Designing a nanobody against NAD(P)H-hydrate epimerase

Target, the NAD(P)H-hydrate epimerase of Anaerococcus prevotii: MLVVDSKTMKKIDQYAIDVLKVPSICLVERAALAVIKNINLEKRTSFAIVVGVGNNGADGLAIARNLLAMGKYVEIYIVGDLTKQSQDFKLNLDSCKRLTDKIFEPKSIEDLAIMERNLEEVSTIIDAIFGTGLNRTVGGMQSYMISLINRTMKYTISVDIPSGLDGDSGRNWGEVVDSDLIISMQIMKRGVYEKSHFKDKCIVEDIGIPQKAIRAIL

Starting nanobody: QVQLVESGGGLVQPGGSLRLSCAASGFSFTDGRIRAMGWFRQAPGQGLEAVAAILLKSGKTYYADSVKGRFTISRDNSKNTLYLQMNSLRAEDTAVYYCAASTLLIIMYPEAVSYWGQGTLVTVSS

Structure prediction before any mutation:
Amino acid sequence: MLVVDSKTMKKIDQYAIDVLKVPSICLVERAALAVIKNINLEKRTSFAIVVGVGNNGADGLAIARNLLAMGKYVEIYIVGDLTKQSQDFKLNLDSCKRLTDKIFEPKSIEDLAIMERNLEEVSTIIDAIFGTGLNRTVGGMQSYMISLINRTMKYTISVDIPSGLDGDSGRNWGEVVDSDLIISMQIMKRGVYEKSHFKDKCIVEDIGIPQKAIRAIL
Amino acid sequence: QVQLVESGGGLVQPGGSLRLSCAASGFSFTDGRIRAMGWFRQAPGQGLEAVAAILLKSGKTYYADSVKGRFTISRDNSKNTLYLQMNSLRAEDTAVYYCAASTLLIIMYPEAVSYWGQGTLVTVSS
């Protein structure tokens, strides 16, 4: 089984995009479809998608867009500074805004109280707050949202890695999403591999990164 | 009005045990109004630290790493009382212990606490 650290995975992604000219939005779309492939959509019909503003959040928004296209009930919760959003994030957010008005940016404890009530009514939470780039203790609104996800005890799917987990060491950076399922993109991350309870819940999905890119970096 | 009254603090030797109680009034543990309860502590010269929490509906419990395996949070719904059983006490457990209640599930953050008790002093000393 291939396992990579965050730096190596970033190099593989960059090679695929910059050298092999795989459009980044195609990788985002494939990642979203890989997550949805692992959802029992007959039983799970209502979703809360919790996204940070980075690349993991872009995958989360693409998941949201696809679920909305299938007629599923979707709420989107954004945490972070939107002025730092990636291009792929922006593209999927713009599309989600045309498909639903249920896009929220909690900024206060009062907003989290509303979010808590809303989460009680969905069957499934998609965790796309942090990917492999986490390298400091999680604080503020991000930590409140991770705690809220865990405290609701809803079925939770993490995109790539449980938010709050160090992508390399498996160290907890404060509270970590207690995922029921983890969909790792292309290659399992070392932080997930190092934690047996997460490793056992992890499915690795092909998102179309060419083997040429993997061989070039590994 | 919601009131939380702690009791059971005192002086104890290292390795000893204490049980803290928090009598709650102004709500029932079962009426859904308060969603989580917990214990915080503040040692001399230190900030406020979350110690343990319990979700009132599910009964699920959470602990700070510093107390896991030594402390147990529990409640008695019929007496409307929260407990903290503290075993294998150490000098670093010396603090004022506060009972806390929240209308939110995320009580382990002081900002999310809706109601505070007055505190009870625990001193662990030879």

The site is mostly helical, spanning target Ile109 to Glu120 and Ser143 to Met153. At the start, binder Arg35 in CDR1 forms salt bridges with target Glu116 and Glu120, while Leu55 and Tyr62 in CDR2 rest against target Arg151. CDR3 supplies Leu104, Leu105, Ile106, Tyr109 and Glu111. Numbering is sequential along each chain and follows no antibody scheme.

All structures and binding outcomes here are computed predictions, with no experimental measurements behind them. Each step makes replacements in the parent, the best nanobody so far.

1. What follows from changing Thr30 to Ser, Arg35 to Lys and Tyr109 to Phe? Result: The set is predicted to be neutral, and the parent stays. Lys35 keeps the salt bridge to target Glu116 and loses the one to Glu120, but also avoids the like charge of target Arg117, which may compensate. Phe109 still lies against target Tyr144 and Ser147 without the hydrogen bond to the latter. Position 30 makes no lasting contact.

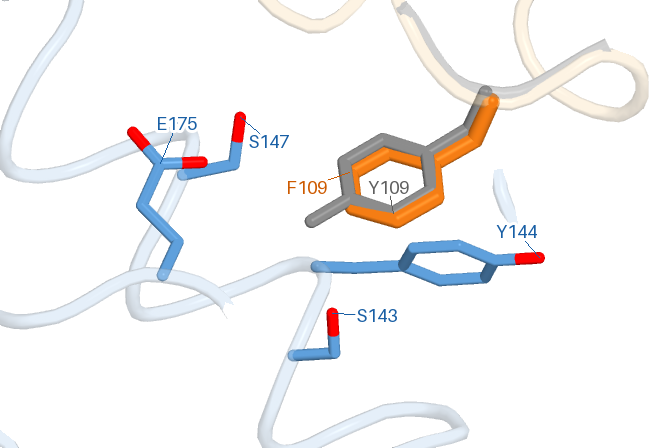
Binder Tyr109 to Phe, with the old side chain gray, the new one orange, and target Ser143, Tyr144, Ser147 and Glu175 blue. Only one of the repeated predictions is pictured each time, with dashes for its possible hydrogen bonds; the description keeps to bonds found in a majority of the models.

2. How does the parent respond to Leu55 to Gln, Leu105 to Lys and Met108 to Trp? Result: Predicted affinity falls sharply, and no reliable pose emerges. In the parent, Leu105 nestles among target Glu116, Arg151 and Thr152, and Leu55 also meets that arginine. Polar replacements probably suit these packing roles poorly, though Trp108 may contribute.

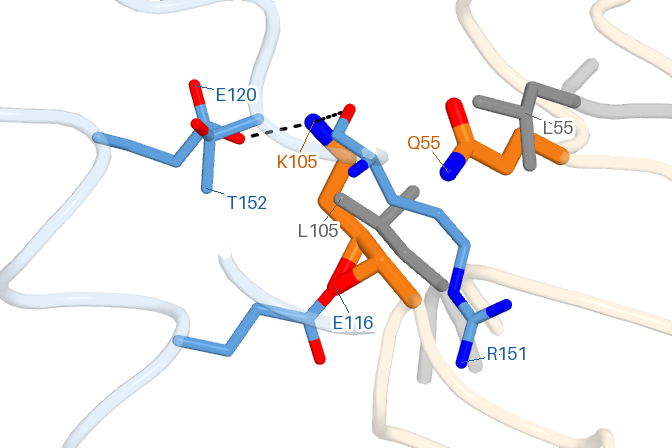
Binder Leu105 to Lys and Leu55 to Gln, with target Glu116, Arg151 and Thr152.

3. What about Lys60 to Val, Ile106 to Arg and Met108 to His? Result: These are predicted to be strongly deleterious, leaving the binder's placement uncertain. Lys60 and Met108 only graze the target, whereas Ile106 sits against target Tyr144, Ser147 and Leu148. A charge in that largely nonpolar patch is the likeliest cause.

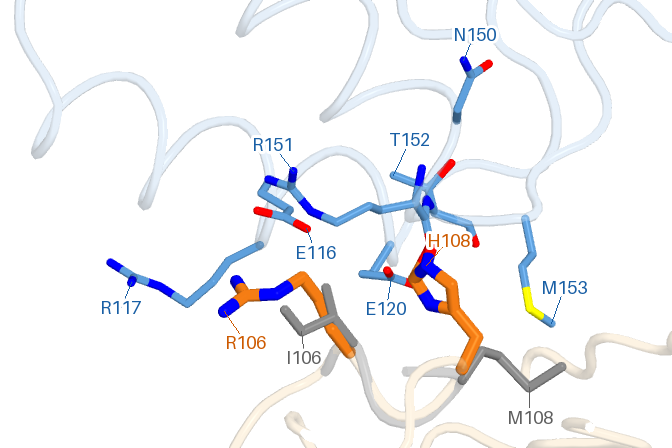
Binder Ile106 to Arg and Met108 to His, with the parent overlaid on the new pose and target Glu116, Glu120 and Arg151.

4. What do Lys60 to Asp, Tyr62 to Trp and Met108 to Asp do? Result: Computed binding goes down. Trp62 preserves the contact with target Arg151, and Asp108 gains a salt bridge to it and a hydrogen bond to target Ser147. However, Asp108 also lies near target Glu175, and binder Tyr109 switches its hydrogen bond from Ser147 to that glutamate. Repulsion and the cost of dehydrating an acid may outweigh the gains.

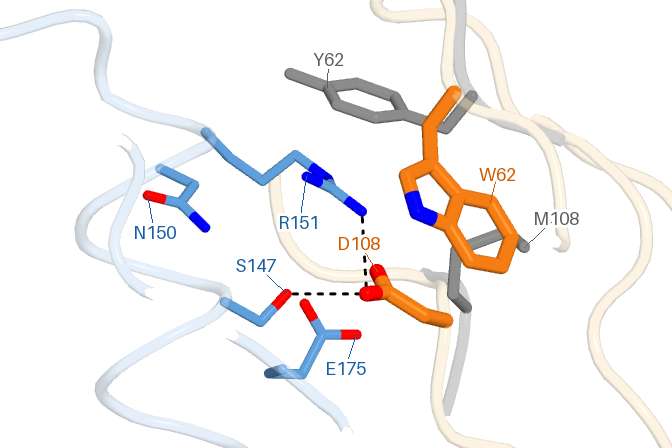
Binder Met108 to Asp and Tyr62 to Trp, with target Ser147, Arg151 and Glu175.

5. What is the effect of Arg33 to Asp, Thr103 to Arg and Glu111 to Val? Result: Predicted affinity rises, and this design becomes the parent. Val111 keeps the contact with target Ile109 while giving up a hydrogen bond to target Tyr144; binder Tyr109 loses its bond to target Ser147. Valine plausibly suits a nonpolar neighbor better than glutamate does. Asp33 has no stable contact and Arg103 only brushes target Glu116, but their charges could matter too.

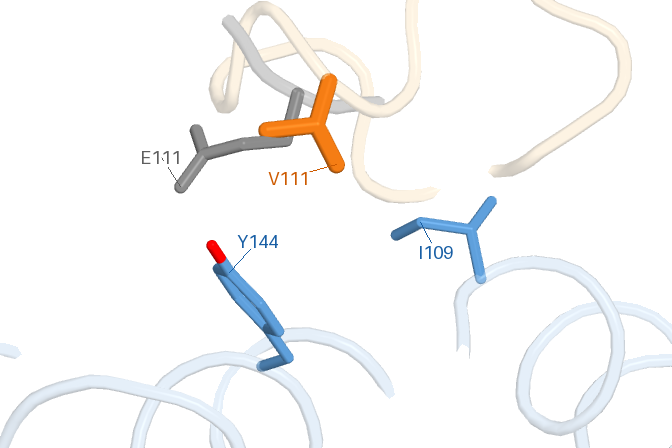
Binder Glu111 to Val, with target Ile109 and Tyr144.

6. How do Leu104 to His, Leu105 to Lys and Met108 to Glu fare? Result: They are predicted to destabilize the complex severely, and no dependable pose is found. The parent's Leu104 covers target Ala113 and Glu116, while Leu105 fits between target Glu116, Arg151 and Thr152. Losing both leucines probably removes central hydrophobic packing.

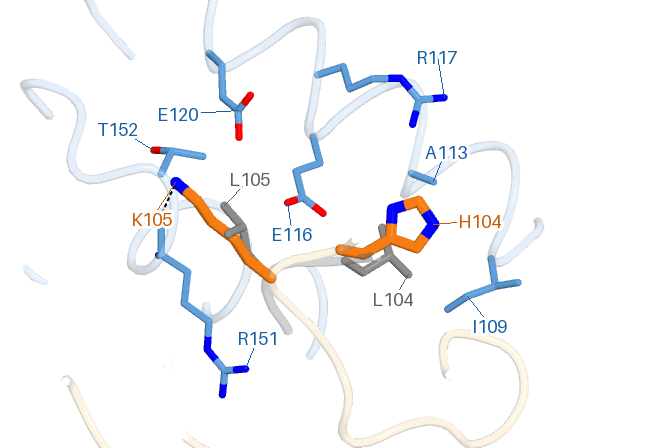
Binder Leu105 to Lys and Leu104 to His, with target Ala113, Glu116 and Arg151.

7. What happens with Ser58 to Leu, Tyr62 to Lys and Leu105 to Arg? Result: The combination is expected to reduce affinity. Arg105 pairs with target Glu116 and Lys62 with target Glu175, but Arg105 also approaches the like charge of target Arg151. The binder shifts, and its Arg35 loses both salt bridges. The new ion pairs apparently do not repay what they displace.

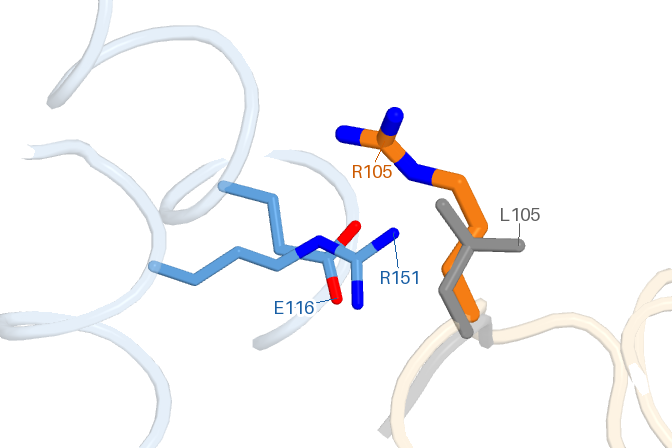
Binder Leu105 to Arg, with the parent overlaid on the new pose and target Glu116 and Arg151.

8. What comes of Leu55 to Ile, Leu105 to Ile and Val111 to Glu? Result: Computed binding is essentially unchanged, so the parent is retained. Ile105 keeps leucine's contacts, including the backbone hydrogen bond to target Glu116, and adds target Leu148. Ile55 lets go of target Arg151, while Glu111 trades target Ile109 for a hydrogen bond to Tyr144. Gains and losses may cancel.

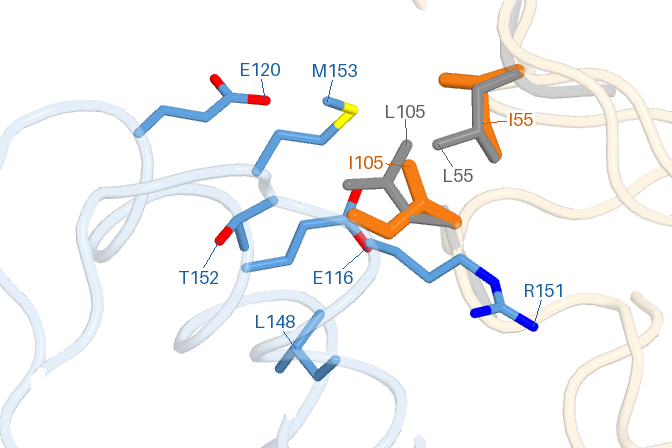
Binder Leu105 to Ile and Leu55 to Ile, with target Glu116, Leu148 and Arg151.

9. How does binding respond to Ser58 to Trp, Lys60 to Arg and Met108 to Phe? Result: The set is predicted to be beneficial and is carried forward. Where Ser58 scarcely reaches target Met153, Trp58 lies against it, and Arg60 maintains lysine's contact there. Phe108 has no persistent partner. An aromatic ring on methionine is a plausible source of the gain, though this step does not isolate it.

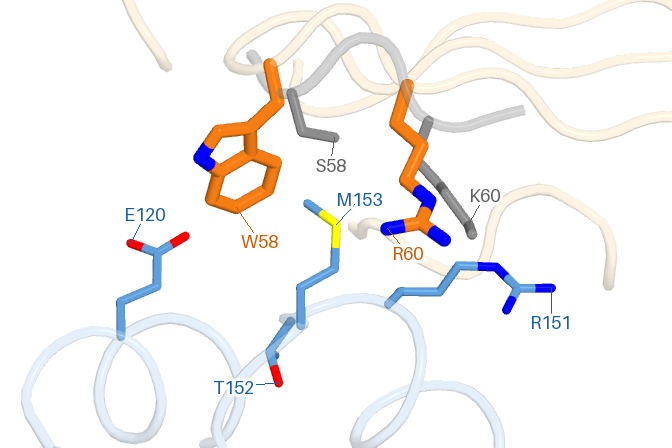
Binder Ser58 to Trp and Lys60 to Arg, with target Arg151, Thr152 and Met153.

10. What do Gly32 to Ser, Ile34 to Tyr and Tyr109 to Phe change? Result: Computed binding goes up slightly, giving a new parent. Phe109 meets target Ser143, Tyr144 and Ser147 just as tyrosine does, and binder positions 32 and 34 make no lasting contact before or after. The contacts do not explain this small gain.

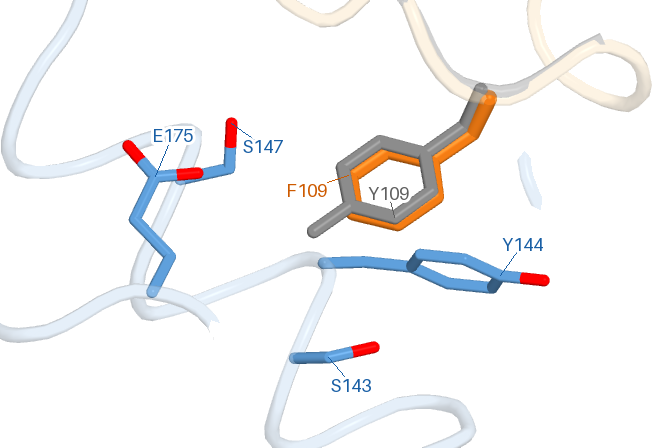
Binder Tyr109 to Phe, with target Ser143, Tyr144 and Ser147.

11. What follows from Trp58 to Lys, Arg60 to Lys and Val111 to Glu? Result: Predicted affinity falls. Lys58 still reaches target Met153, but Lys60 hardly does. Glu111 hydrogen bonds to target Tyr144, while binder Leu55 loses target Arg151 and binder Leu104 loses target Leu112 and Glu116. Thinner packing across the site may account for the decline.

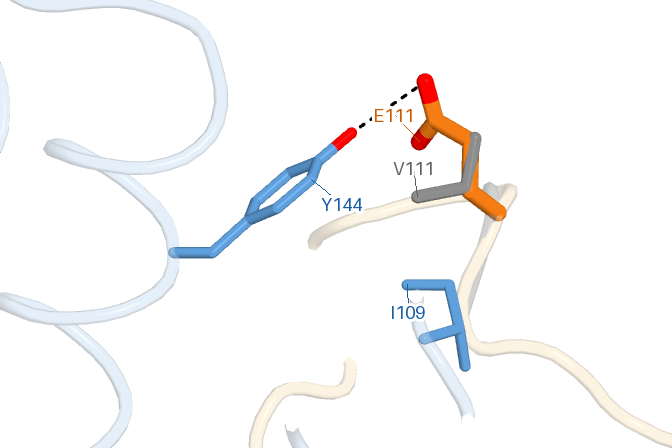
Binder Val111 to Glu, with target Ile109 and Tyr144.

12. How do Arg35 to Asn, Trp58 to Val and Leu105 to Gln affect the complex? Result: They are predicted to destabilize it greatly, and the binder cannot be placed with confidence. Asparagine lacks the reach and charge with which Arg35 bridges target Glu116 and Glu120. Packing on target Met153 by residue 58, and on target Arg151 and Thr152 by residue 105, probably suffers too.

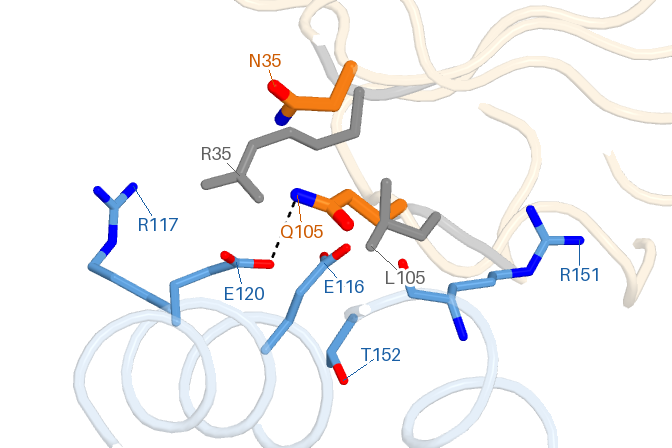
Binder Leu105 to Gln and Arg35 to Asn, with target Glu116, Glu120 and Arg151.

13. What about Tyr62 to Glu, Arg103 to Asn and Leu105 to Asn? Result: Computed binding drops steeply, with no trustworthy pose. The parent's Arg103 makes little contact, but its Tyr62 and Leu105 both lean on target Arg151. That arginine seems to serve as a packing surface, which smaller polar side chains would cover poorly.

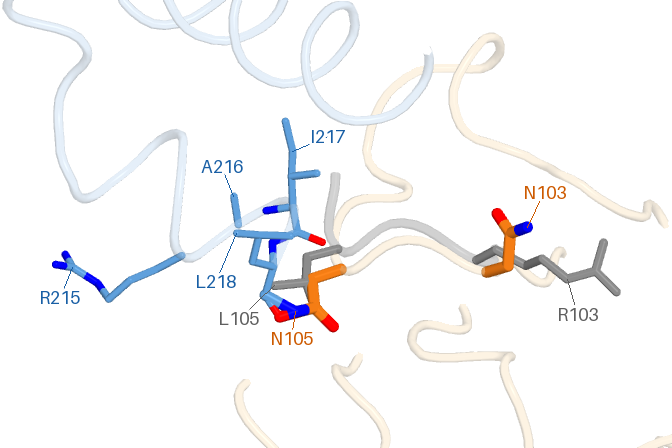
Binder Leu105 to Asn and Arg103 to Asn, with the parent overlaid on the new pose and target Arg215 through Leu218.

14. What is the effect of Thr30 to Ser, Pro110 to Ala and Val111 to Glu? Result: The replacements are predicted to be deleterious. Val111 rests on target Ile109 and Tyr144, which Glu111 merely skims, and binder Leu104 again loses target Leu112 and Glu116. Binder positions 30 and 110 have no regular partners, although removing proline may loosen CDR3.

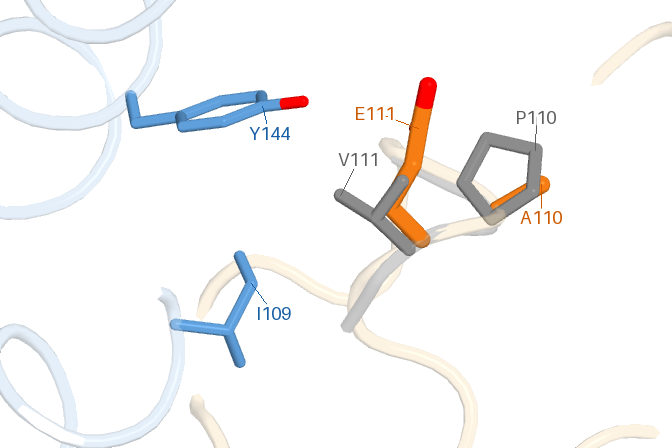
Binder Val111 to Glu and Pro110 to Ala, with target Ile109 and Tyr144.

15. What happens with Arg60 to Lys, Phe109 to Tyr and Val111 to Glu? Result: Together they are expected to reduce affinity greatly. Lys60 stays on target Met153, Tyr109 hydrogen bonds to the backbone of target Ser143, and Glu111 bonds to target Tyr144. Yet binder Ile106 loses that tyrosine, and Leu104 loses target Leu112 and Glu116. The added hydrogen bonds appear a poor exchange for this packing.

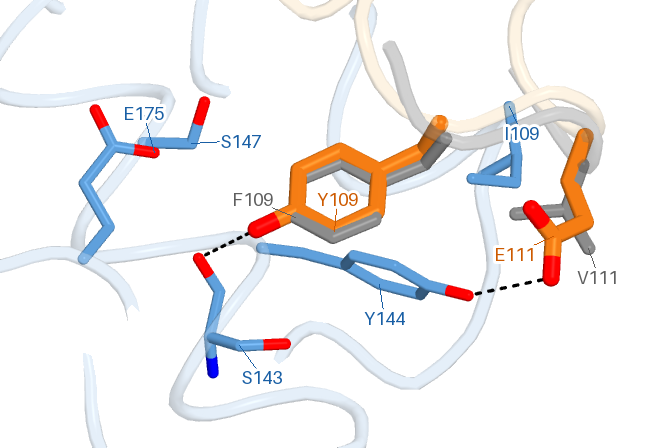
Binder Phe109 to Tyr and Val111 to Glu, with target Ile109, Ser143 and Tyr144.

16. How do Arg35 to Tyr, Leu55 to Trp and Arg103 to Ile fare? Result: Predicted affinity falls a long way, and the pose is unresolved. Tyrosine cannot reproduce the salt bridges from Arg35 to target Glu116 and Glu120, and tryptophan may crowd target Arg151 where Leu55 fits. Ile103 removes another positive charge near the acidic patch.

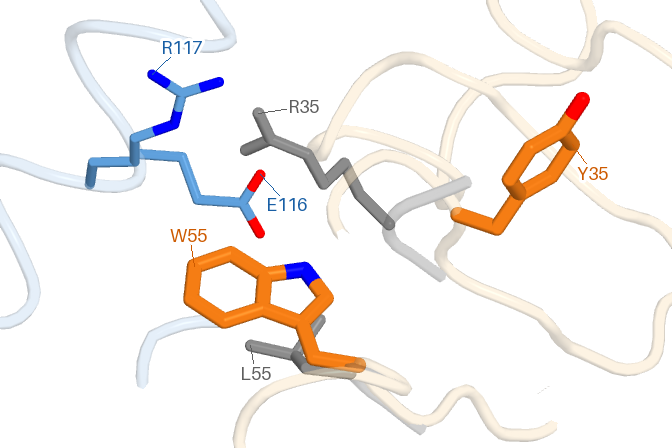
Binder Arg35 to Tyr and Leu55 to Trp, with the parent overlaid on the new pose and target Glu116 and Arg117.

17. What comes of Arg35 to Lys, Phe109 to Tyr and Val111 to Glu? Result: The set is predicted to be strongly deleterious. Lys35 holds target Glu116 but not Glu120. Tyr109 and Glu111 add hydrogen bonds, and binder Arg60 pairs with target Asp178, yet Leu104 loses target Leu112 and Glu116, and Leu105 loses target Thr152. Lys35 is tolerated in step 1, so suspicion falls mainly on the pair shared with step 15.

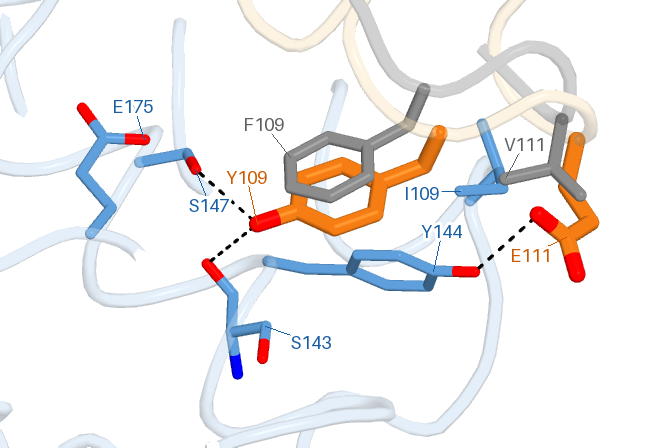
Binder Phe109 to Tyr and Val111 to Glu, with target Ser143, Tyr144 and Ser147.

18. What do Trp58 to Gln, Phe109 to Met and Val111 to Lys do? Result: Computed binding goes down sharply. Gln58 remains on target Met153, but the binder moves: Met109 leaves target Ser143 and Ser147 for Ile109 and Leu112, and Lys111 makes only glancing contact. Binder Leu104, Leu105 and Ile106 each lose a partner, suggesting that the ring and the valine help seat CDR3.

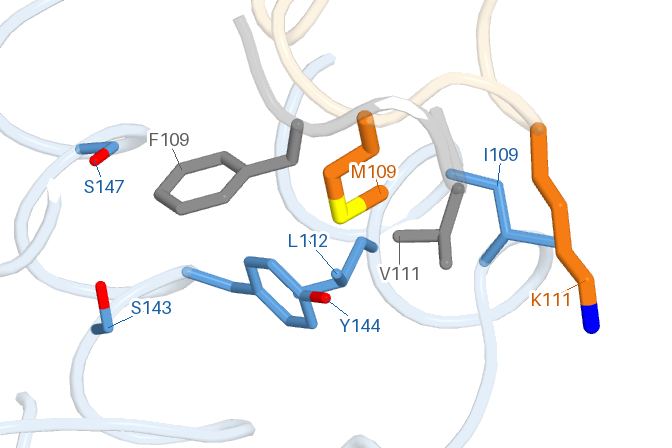
Binder Phe109 to Met and Val111 to Lys, with target Ile109, Leu112 and Tyr144.

19. How does the parent respond to Trp58 to Val, Leu104 to Arg and Val111 to Gln? Result: A large fall in affinity is predicted, with no convincing pose. The parent's Leu104 spans target Ile109, Leu112, Ala113 and Glu116, a mostly nonpolar surface that probably accommodates arginine badly. The other replacements may weaken packing on target Met153 and Tyr144.

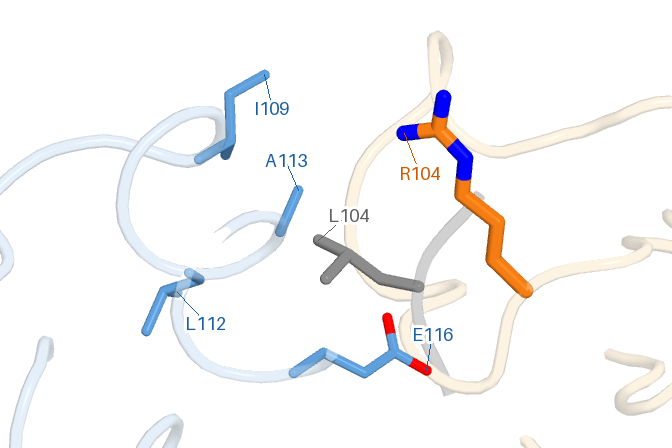
Binder Leu104 to Arg, with target Ile109, Leu112, Ala113 and Glu116.

The best design overall is the one from step 10: QVQLVESGGGLVQPGGSLRLSCAASGFSFTDSDYRAMGWFRQAPGQGLEAVAAILLKWGRTYYADSVKGRFTISRDNSKNTLYLQMNSLRAEDTAVYYCAASRLLIIFFPVAVSYWGQGTLVTVSS

It carries the replacements of steps 5, 9 and 10: Ser32, Asp33, Tyr34, Trp58, Arg60, Arg103, Phe108, Phe109 and Val111. Its predicted binding is far better than that of the start, and its interface is modelled with moderate confidence.

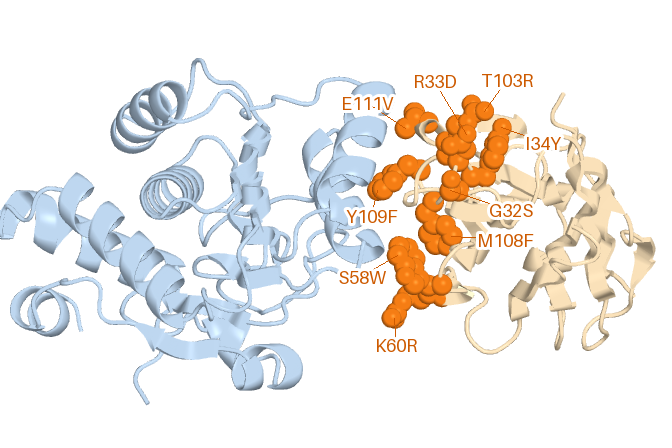
The whole final complex, with the target pale blue, the binder pale orange, and side chains that differ from the start as orange spheres.

Against this target, the predictions favor a hydrophobic CDR3 face. It has leucine at 104 over target Leu112 and Ala113, leucine or isoleucine at 105 with a backbone hydrogen bond to target Glu116, and isoleucine at 106 against target Tyr144 and Leu148. Phenylalanine at 109 and valine at 111 extend it around target Tyr144.

Beside this face, they favor a positive residue at binder position 35, with arginine reaching both target Glu116 and Glu120. In CDR2, Leu55 and Tyr62 cover target Arg151, while Trp58 and Arg60 cover target Met153.

They disfavor polar or charged side chains at binder positions 104 to 106, loss of the charge at 35, and new hydrogen bonds or salt bridges gained at the expense of packing. Glutamate at 111 usually accompanies a predicted decline, step 8 being the exception. Because every step changes several residues, these preferences are inferred from recurring patterns, and no single replacement is tested alone.